The target was a lysozyme inhibitor LprI N-terminal domain-containing protein from Cognatiyoonia koreensis.

Target sequence: MCSMRILLFVFLTAANPCFADLSSPEAQLRTFANCAGRLTAQLEFEWLMLDGNSAATQEQRQQIVDILNSMIPDGRGREVLAWRTDARAAQRGLLERAQFASDNTDAAWAKKAAARYLASCTAFLLS

Starting minibinder: MSEPRTRAYYRKMTAEEILREMAEFAAELAEIVKKRKGERSRAEKKRGFALYNAILDAGDVLGLM

Co-folded model of the target and the binder:
């Protein structure tokens, strides 16, 4: 993701794509917490809004949650829960805009963003 | 809902107020979900999603009290 913290070097950083940062234990923890939250929002959306079953999403969510739980350091459970809750809310906002925004360009953008976040999360689960 | 029902909204309320609103929203949501998904109007889908999300946000805040 091209999150705009990347302003330190005008010539060298102007063309850099944004990546999910998995280079450190802290970054891994944040990434898996974010994914747990976003997959939870997707599962809830499917239960409420879409026909069919949610077995694949439920399995993906559970696998991500299991990985996350294995890496949470002692004393950081509440912080990780807050990250999951924030990510769940953010994904719900994208799904709401994708489904219900009156501006078609915004809805299309939100749909793509929601899908990209989920695809990046499920990529960890190639099996 | 006149004001967005976010976690920030619910943090300003007492536990009793949160619980009463959750009960009202759950009852309204139950009426919407009586219909099969294909039978719900666009407005009902939008309202149902908003109600569900509000209940979840309210519950998150309540769990921190």
């Amino acid at each position: 993701m091209c999150s705009m913290r990347i302003l330190l070097f005008v010539f060298l950083t102007a063309a850099n794509p944004c990546f999910a940062d998995l280079s450190s234990p802290e970054a891994q923890l944040r990434t898996f917490a974010n994914c747990a939250g976003r997959l939870t929002a997707q599962l809830e959306f499917e239960w409420l809004m879409l026909d069919g079953n949610s077995a694949a999403t439920q399995e993906q969510r559970q696998q991500i949650v299991d990985i996350l739980n294995s890496m949470i350091p002692d004393g950081r459970g509440r912080e990780v829960l807050a990250w999951r809750t924030d990510a769940r809310a953010a994904q719900r906002g994208l799904l709401e805009r994708a489904q219900f925004a009156s501006d078609n360009t915004d809805a299309a953008w939100a749909k793509k963003a929601a899908a990209r976040y989920l695809a990046s999360c499920t990529a960890f689960l190639l099996s | 809902m006149s004001e967005p029902r976010t976690r920030a909204y619910y943090r300003k309320m007492t536990a009793e107020e949160i619980l009463r609103e959750m009960a009202e929203f759950a009852a309204e949501l139950a009426e919407i979900v009586k219909k099969r998904k294909g039978e719900r109007s666009r407005a009902e889908k939008k309202r149902g999603f908003a109600l569900y999300n509000a209940i979840l946000d309210a519950g998150d805040v309540l769990g921190l009290m």

All structures and effects described here came from computation, and none was measured in an experiment.

Trial 1 changed K to D at position 37 and F to W at position 49 of the binder. K37, in a loop, had hydrogen-bonded to the backbone of target W47 and L50 and lain against L50 and D51. F49, in helix 3, had nestled among target F45, L48, M49, L95, E96 and F100. Computed binding stayed about the same, and the starting design remained the incumbent. D37 touched only D51, while W49 reached E44 and R92 but left L95, and binder Y52 gained a hydrogen bond to E44. Gains around the larger ring may have offset losses in the loop.

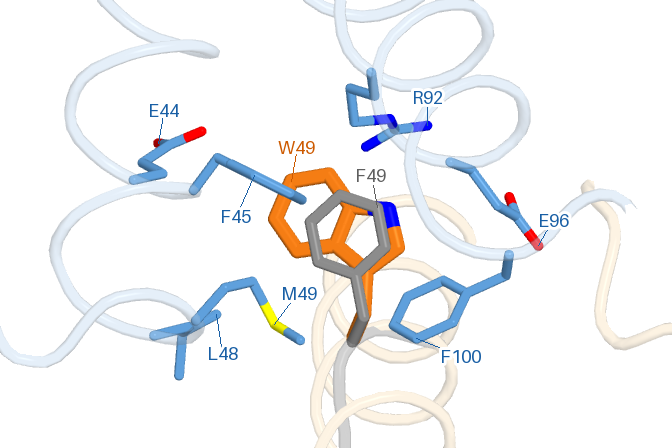
F to W at position 49, with the old side chain in gray, the new one in orange, and target E44, F45, L48, M49, R92, E96 and F100 in blue. Here and below, any dashes link polar atoms that lie close in one sampled model; only those that persist from model to model count as bonds in the text.

Trial 2 changed K to F at position 45 in helix 3, where the lysine had rested on target M49 and F100. The predicted effect was neutral, and the mutation was not kept. The phenylalanine met the same residues, and binder K37 added a contact with M49. The hydrocarbon stem of lysine probably already supplied what packing this site could use.

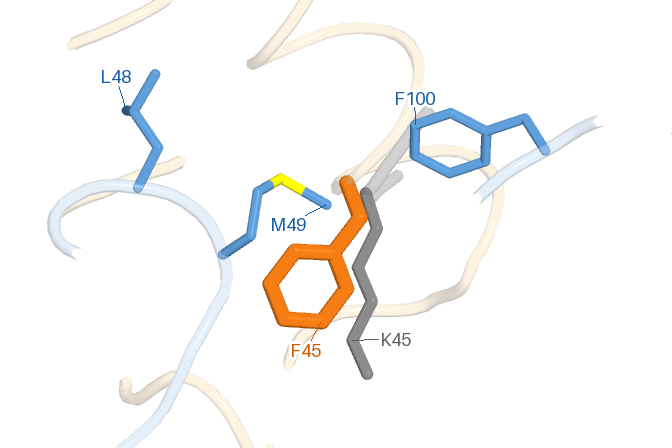
K to F at position 45, with target L48, M49 and F100.

Trial 3 combined K to H at position 45 with K to L at position 46. Both helix 3 lysines had touched target F100, and K45 had also touched M49. The pair was expected to reduce affinity and was dropped. No reliable bound arrangement emerged, so there were no new contacts to interpret.

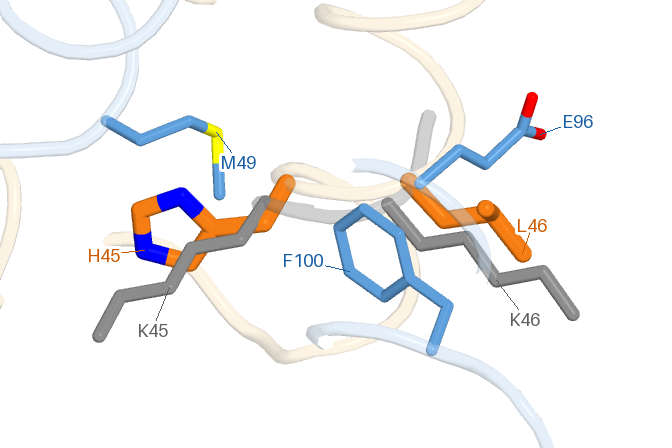
K to H at position 45 and K to L at position 46, with target M49, E96 and F100.

Trial 4 made K to L at position 46 alone, replacing one of the lysines against target F100. Computed binding went down, and the incumbent stood. Again the binder could not be placed with confidence. This mutation could therefore account for the preceding loss, although the structural cause remained unclear.

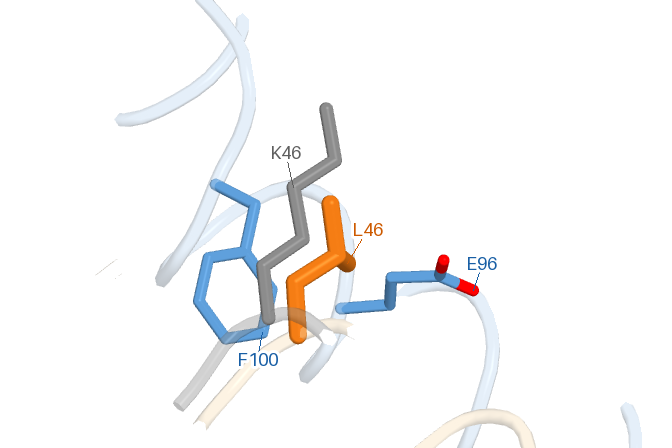
K to L at position 46, with target E96 and F100.

Trial 5 changed F to Y at position 49 and A to Q at position 50, both in helix 3. F49 had occupied the largely nonpolar patch around target F45, M49 and F100, whereas A50 had no consistent partner. The predicted effect was positive, and both mutations entered the incumbent. Y49 preserved the ring's contacts, and Q50 formed a hydrogen bond to target E96. A longer polar side chain reaching that carboxylate plausibly helped, but neither mutation was tested alone.

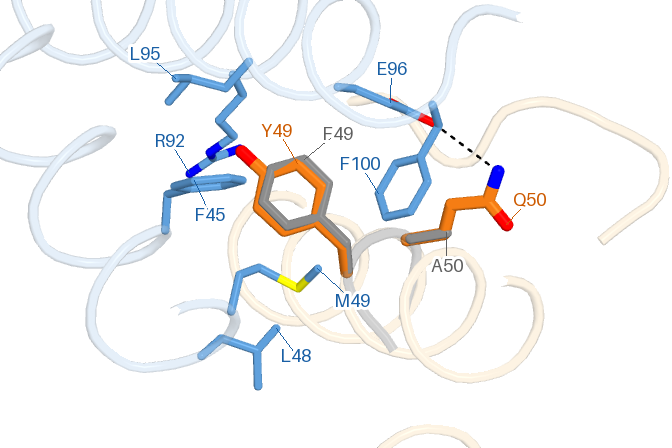
F to Y at position 49 and A to Q at position 50, with target F45, L48, M49, R92, L95, E96 and F100.

Trial 6 changed L to V at position 56 in helix 3, where leucine had pressed against target E44 and R92. This was predicted to boost binding and was carried forward. V56 only grazed R88 and R92, but hydrogen bonds appeared from binder Y52 to target E44 and from binder N53 to target R92. The shorter side chain may have given these polar groups room to pair.

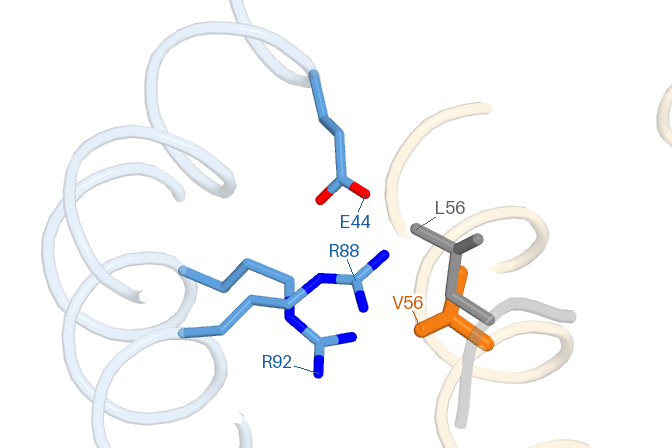
L to V at position 56, with target E44, R88 and R92.

Trial 7 paired R to H at position 40, in the loop, with R to F at position 42, in helix 3. Both arginines had hydrogen-bonded to the target backbone, R40 at L48 and R42 at Q99 and F100, and R42 had also leaned on F100. The predicted effect was negative, so neither was kept. H40 made no lasting contact, and F42 retained only the packing against F100. Binder K37 also lost hold of L50, and Y52 of W47. The missing backbone bonds were a likely cause, since neither replacement matches arginine's reach as a hydrogen-bond donor.

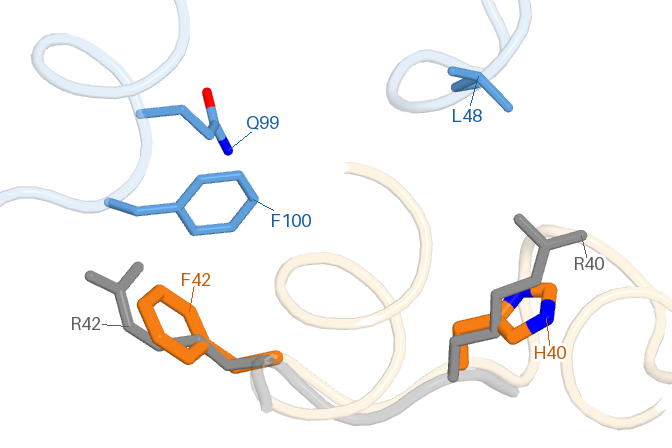
R to H at position 40 and R to F at position 42, with target L48, Q99 and F100.

Trial 8 changed N to M at position 53 in helix 3. The asparagine had lain against target R92, hydrogen-bonding to it through both side chain and backbone. The mutation was predicted to diminish binding and was set aside. M53 kept the backbone bond and touched R92 and E96, but the side-chain bond vanished and binder Y49 lost contact with L48. Added packing by binder K37, V56 and D60 apparently did not compensate, suggesting that a polar partner suited R92 better.

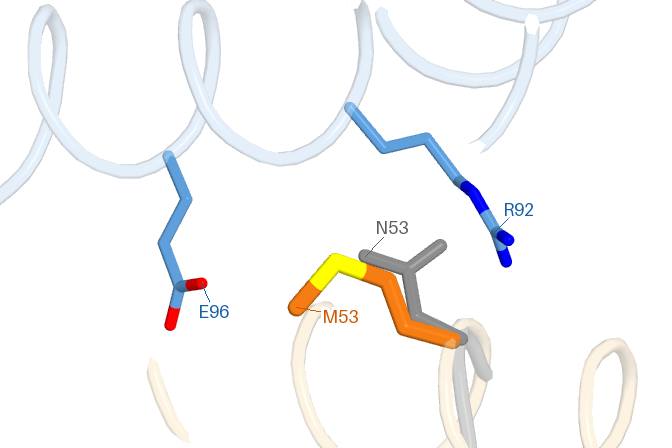
N to M at position 53, with target R92 and E96.

Trial 9 changed K to P at position 37, the loop residue that had bonded to the backbone of target W47 and L50 and touched L50 and D51. Computed binding went up, giving a new incumbent. P37 lay against M49, L50 and D51, while target D51 gained a salt bridge from binder R36 and a hydrogen bond from the backbone of G38. Proline restricts the backbone and may have shaped the loop for these interactions, outweighing the loss of the lysine's bonds and of a bond between binder N53 and target R92.

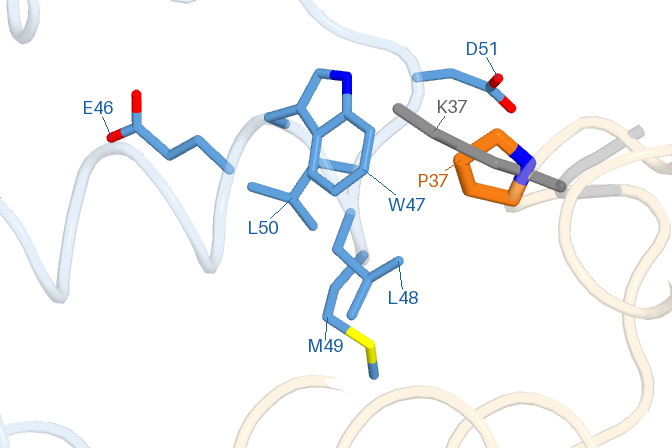
K to P at position 37, with target E46 through D51.

Trial 10 changed Y to K at position 49, whose ring had sat among target F45, M49, L95, E96 and F100. This was expected to reduce affinity sharply, and the tyrosine stayed. The binder adopted a different pose, with K49 touching only E96 and F100. Its new salt bridge to E96 seemed a poor exchange for an aromatic ring covering the nonpolar patch.

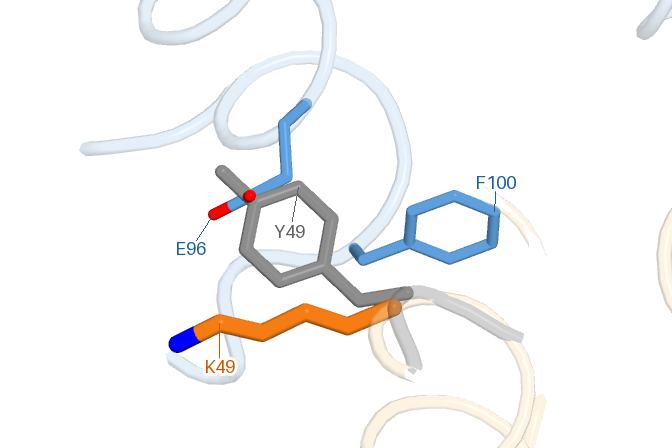
Y to K at position 49, with the old binder laid onto the new pose beside target E96 and F100.

Trial 11 combined R to K at position 7 with Y to N at position 49. R7, in helix 1, had touched target T85 and formed a salt bridge with D86, while Y49 had filled the nonpolar patch. Computed binding went down steeply, and both were discarded. The binder again sat differently, with K7 lacking a stable partner and N49 reaching only F100. Loss of the ring probably mattered, as in trial 10, but the share due to position 7 could not be separated.

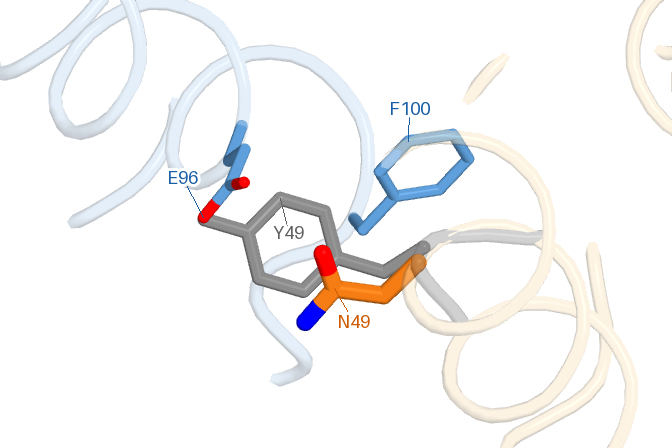
Y to N at position 49, with the old binder superposed on the new pose beside target E96 and F100.

Trial 12 changed Y to W at position 49, in the same patch, and Y to I at position 52. Y52, a turn along helix 3, had hydrogen-bonded to target E44 and contacted E44, W47 and L48. The predicted effect was strongly negative, and the incumbent held. W49 spread to E44, L48 and R92, and binder N53 regained its bond to R92, but I52 merely brushed E44 and L48, and binder G38 lost its bond to D51. Because tryptophan had appeared in the neutral trial 1, removal of Y52 was the likelier cause, though the backgrounds differed.

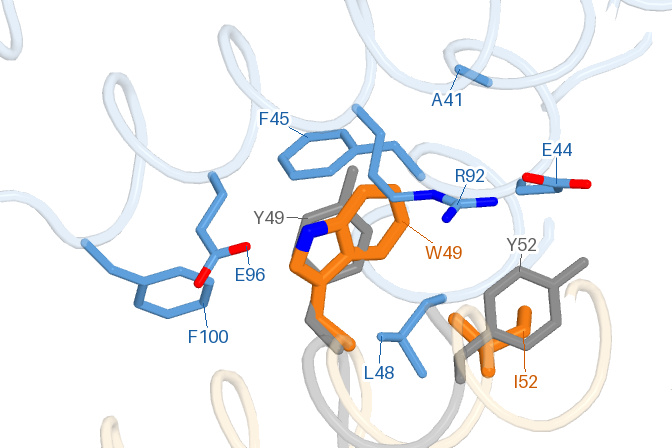
Y to W at position 49 and Y to I at position 52, with target A41, E44, F45, L48, R92, E96 and F100.

Trial 13 changed Y to F at position 9, a helix 1 residue with no persistent target contact. Predicted affinity was essentially unchanged, and Y9 was retained. F9 did not engage the target either, so the hydroxyl presumably mattered little to the interface.

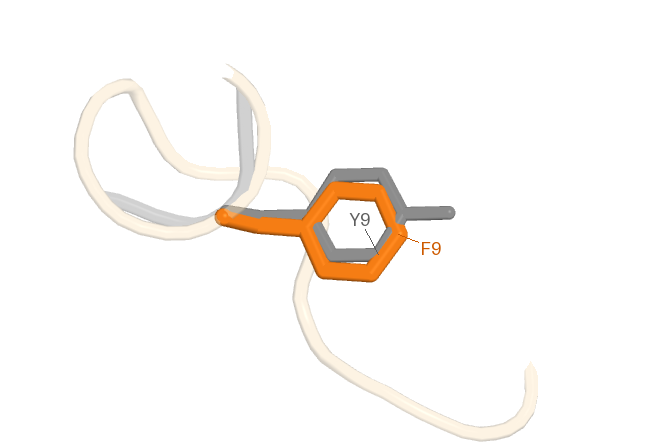
Y to F at position 9, with no target residue close enough to draw.

Trial 14 joined R to F at position 42 with N to S at position 53. R42 had bonded to the backbone of target Q99 and touched F100, while N53 by then only rested against R92. The pair was expected to enhance affinity, and both were adopted. F42 lay against F100, and S53 hydrogen-bonded to R92. Binder Y49 gained contact with R92 and V56 with R88, although Y52 left W47. The small serine may have let helix 3 settle closer, but credit could not be divided. The presence of F42 here suggested that the loss in trial 7 owed more to replacing R40.

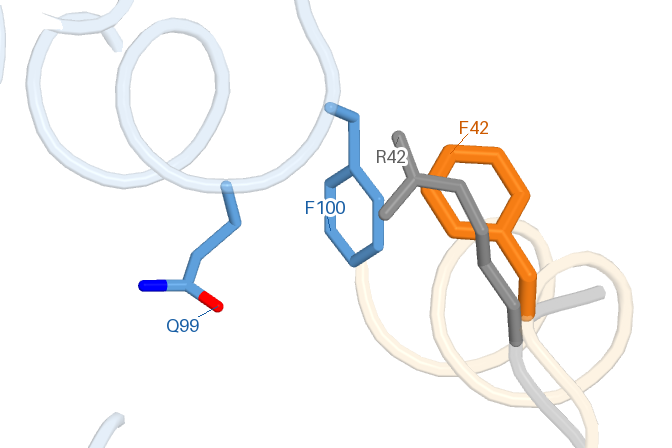
R to F at position 42, with target Q99 and F100.

Trial 15 changed P to K at position 37 and F to P at position 42. P37 had contacted target M49, L50 and D51, and F42 had contacted F100. Together they were predicted to diminish binding and were rejected. K37 recovered its backbone bonds to W47 and L50, but binder R36 and G38 released D51, supporting the idea that P37 organized the loop. P42 had no regular contact, and proline may also have disturbed helix 3.

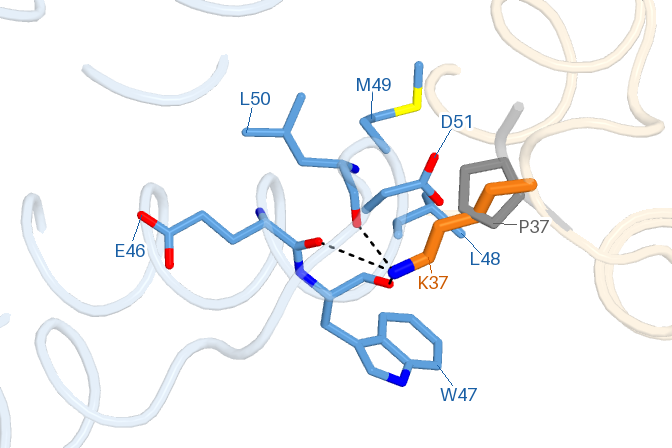
P to K at position 37, with target E46 through D51.

Trial 16 repeated Y to F at position 9 on the newer incumbent, where Y9 still lacked a steady target partner. Computed binding hardly moved, and the mutation was not kept. F9 likewise stayed out of the interface. The salt bridge from binder D60 to target R88 disappeared, which the contacts at position 9 did not explain.

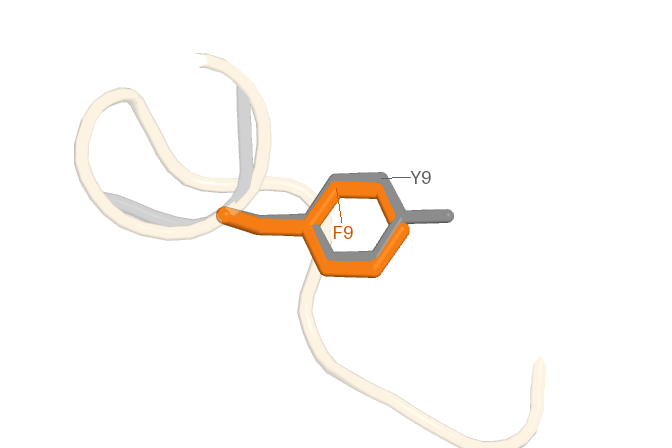
Y to F at position 9, with no target residue within drawing range.

The best design overall was the incumbent from trial 14, with predicted binding far above that of the start. It carried K to P at position 37, R to F at 42, F to Y at 49, A to Q at 50, N to S at 53 and L to V at 56.

Final minibinder: MSEPRTRAYYRKMTAEEILREMAEFAAELAEIVKKRPGERSFAEKKRGYQLYSAIVDAGDVLGLM

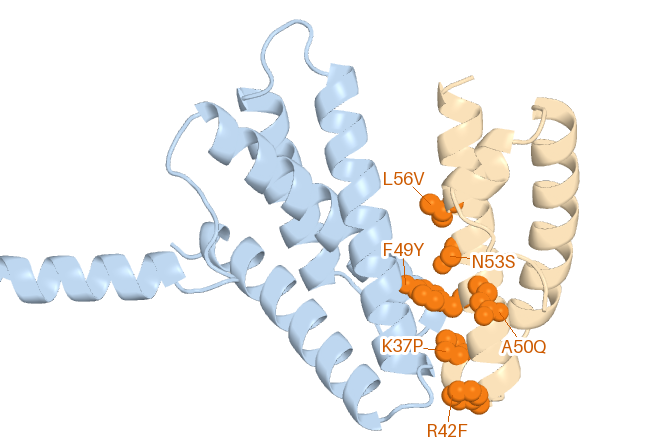
The final complex, with the target in pale blue, the binder in pale orange and side chains that differ from the start as orange spheres.

The predictions favored an aromatic ring at binder position 49, set among target F45, M49, L95 and F100, with tyrosine at 52 covering L48 and bonding to E44. Around this core, the favored design placed glutamine at 50 near target E96, a small hydrogen-bonding residue at 53 for R92, and a compact side chain at 56. Binder F42, K45 and K46 flanked target F100. In the loop, proline at 37 accompanied bonds from R36 and G38 to target D51, while R40 held the backbone of L48. Binder R7, D57 and D60 formed salt bridges to target D86, R92 and R88, respectively, though their individual worth was not isolated.

The predictions argued most strongly against a charged or small polar residue at 49, and also against leucine at 46 and methionine at 53. On the less certain evidence of paired mutations, they discouraged replacing R40 or Y52 and putting proline at 42.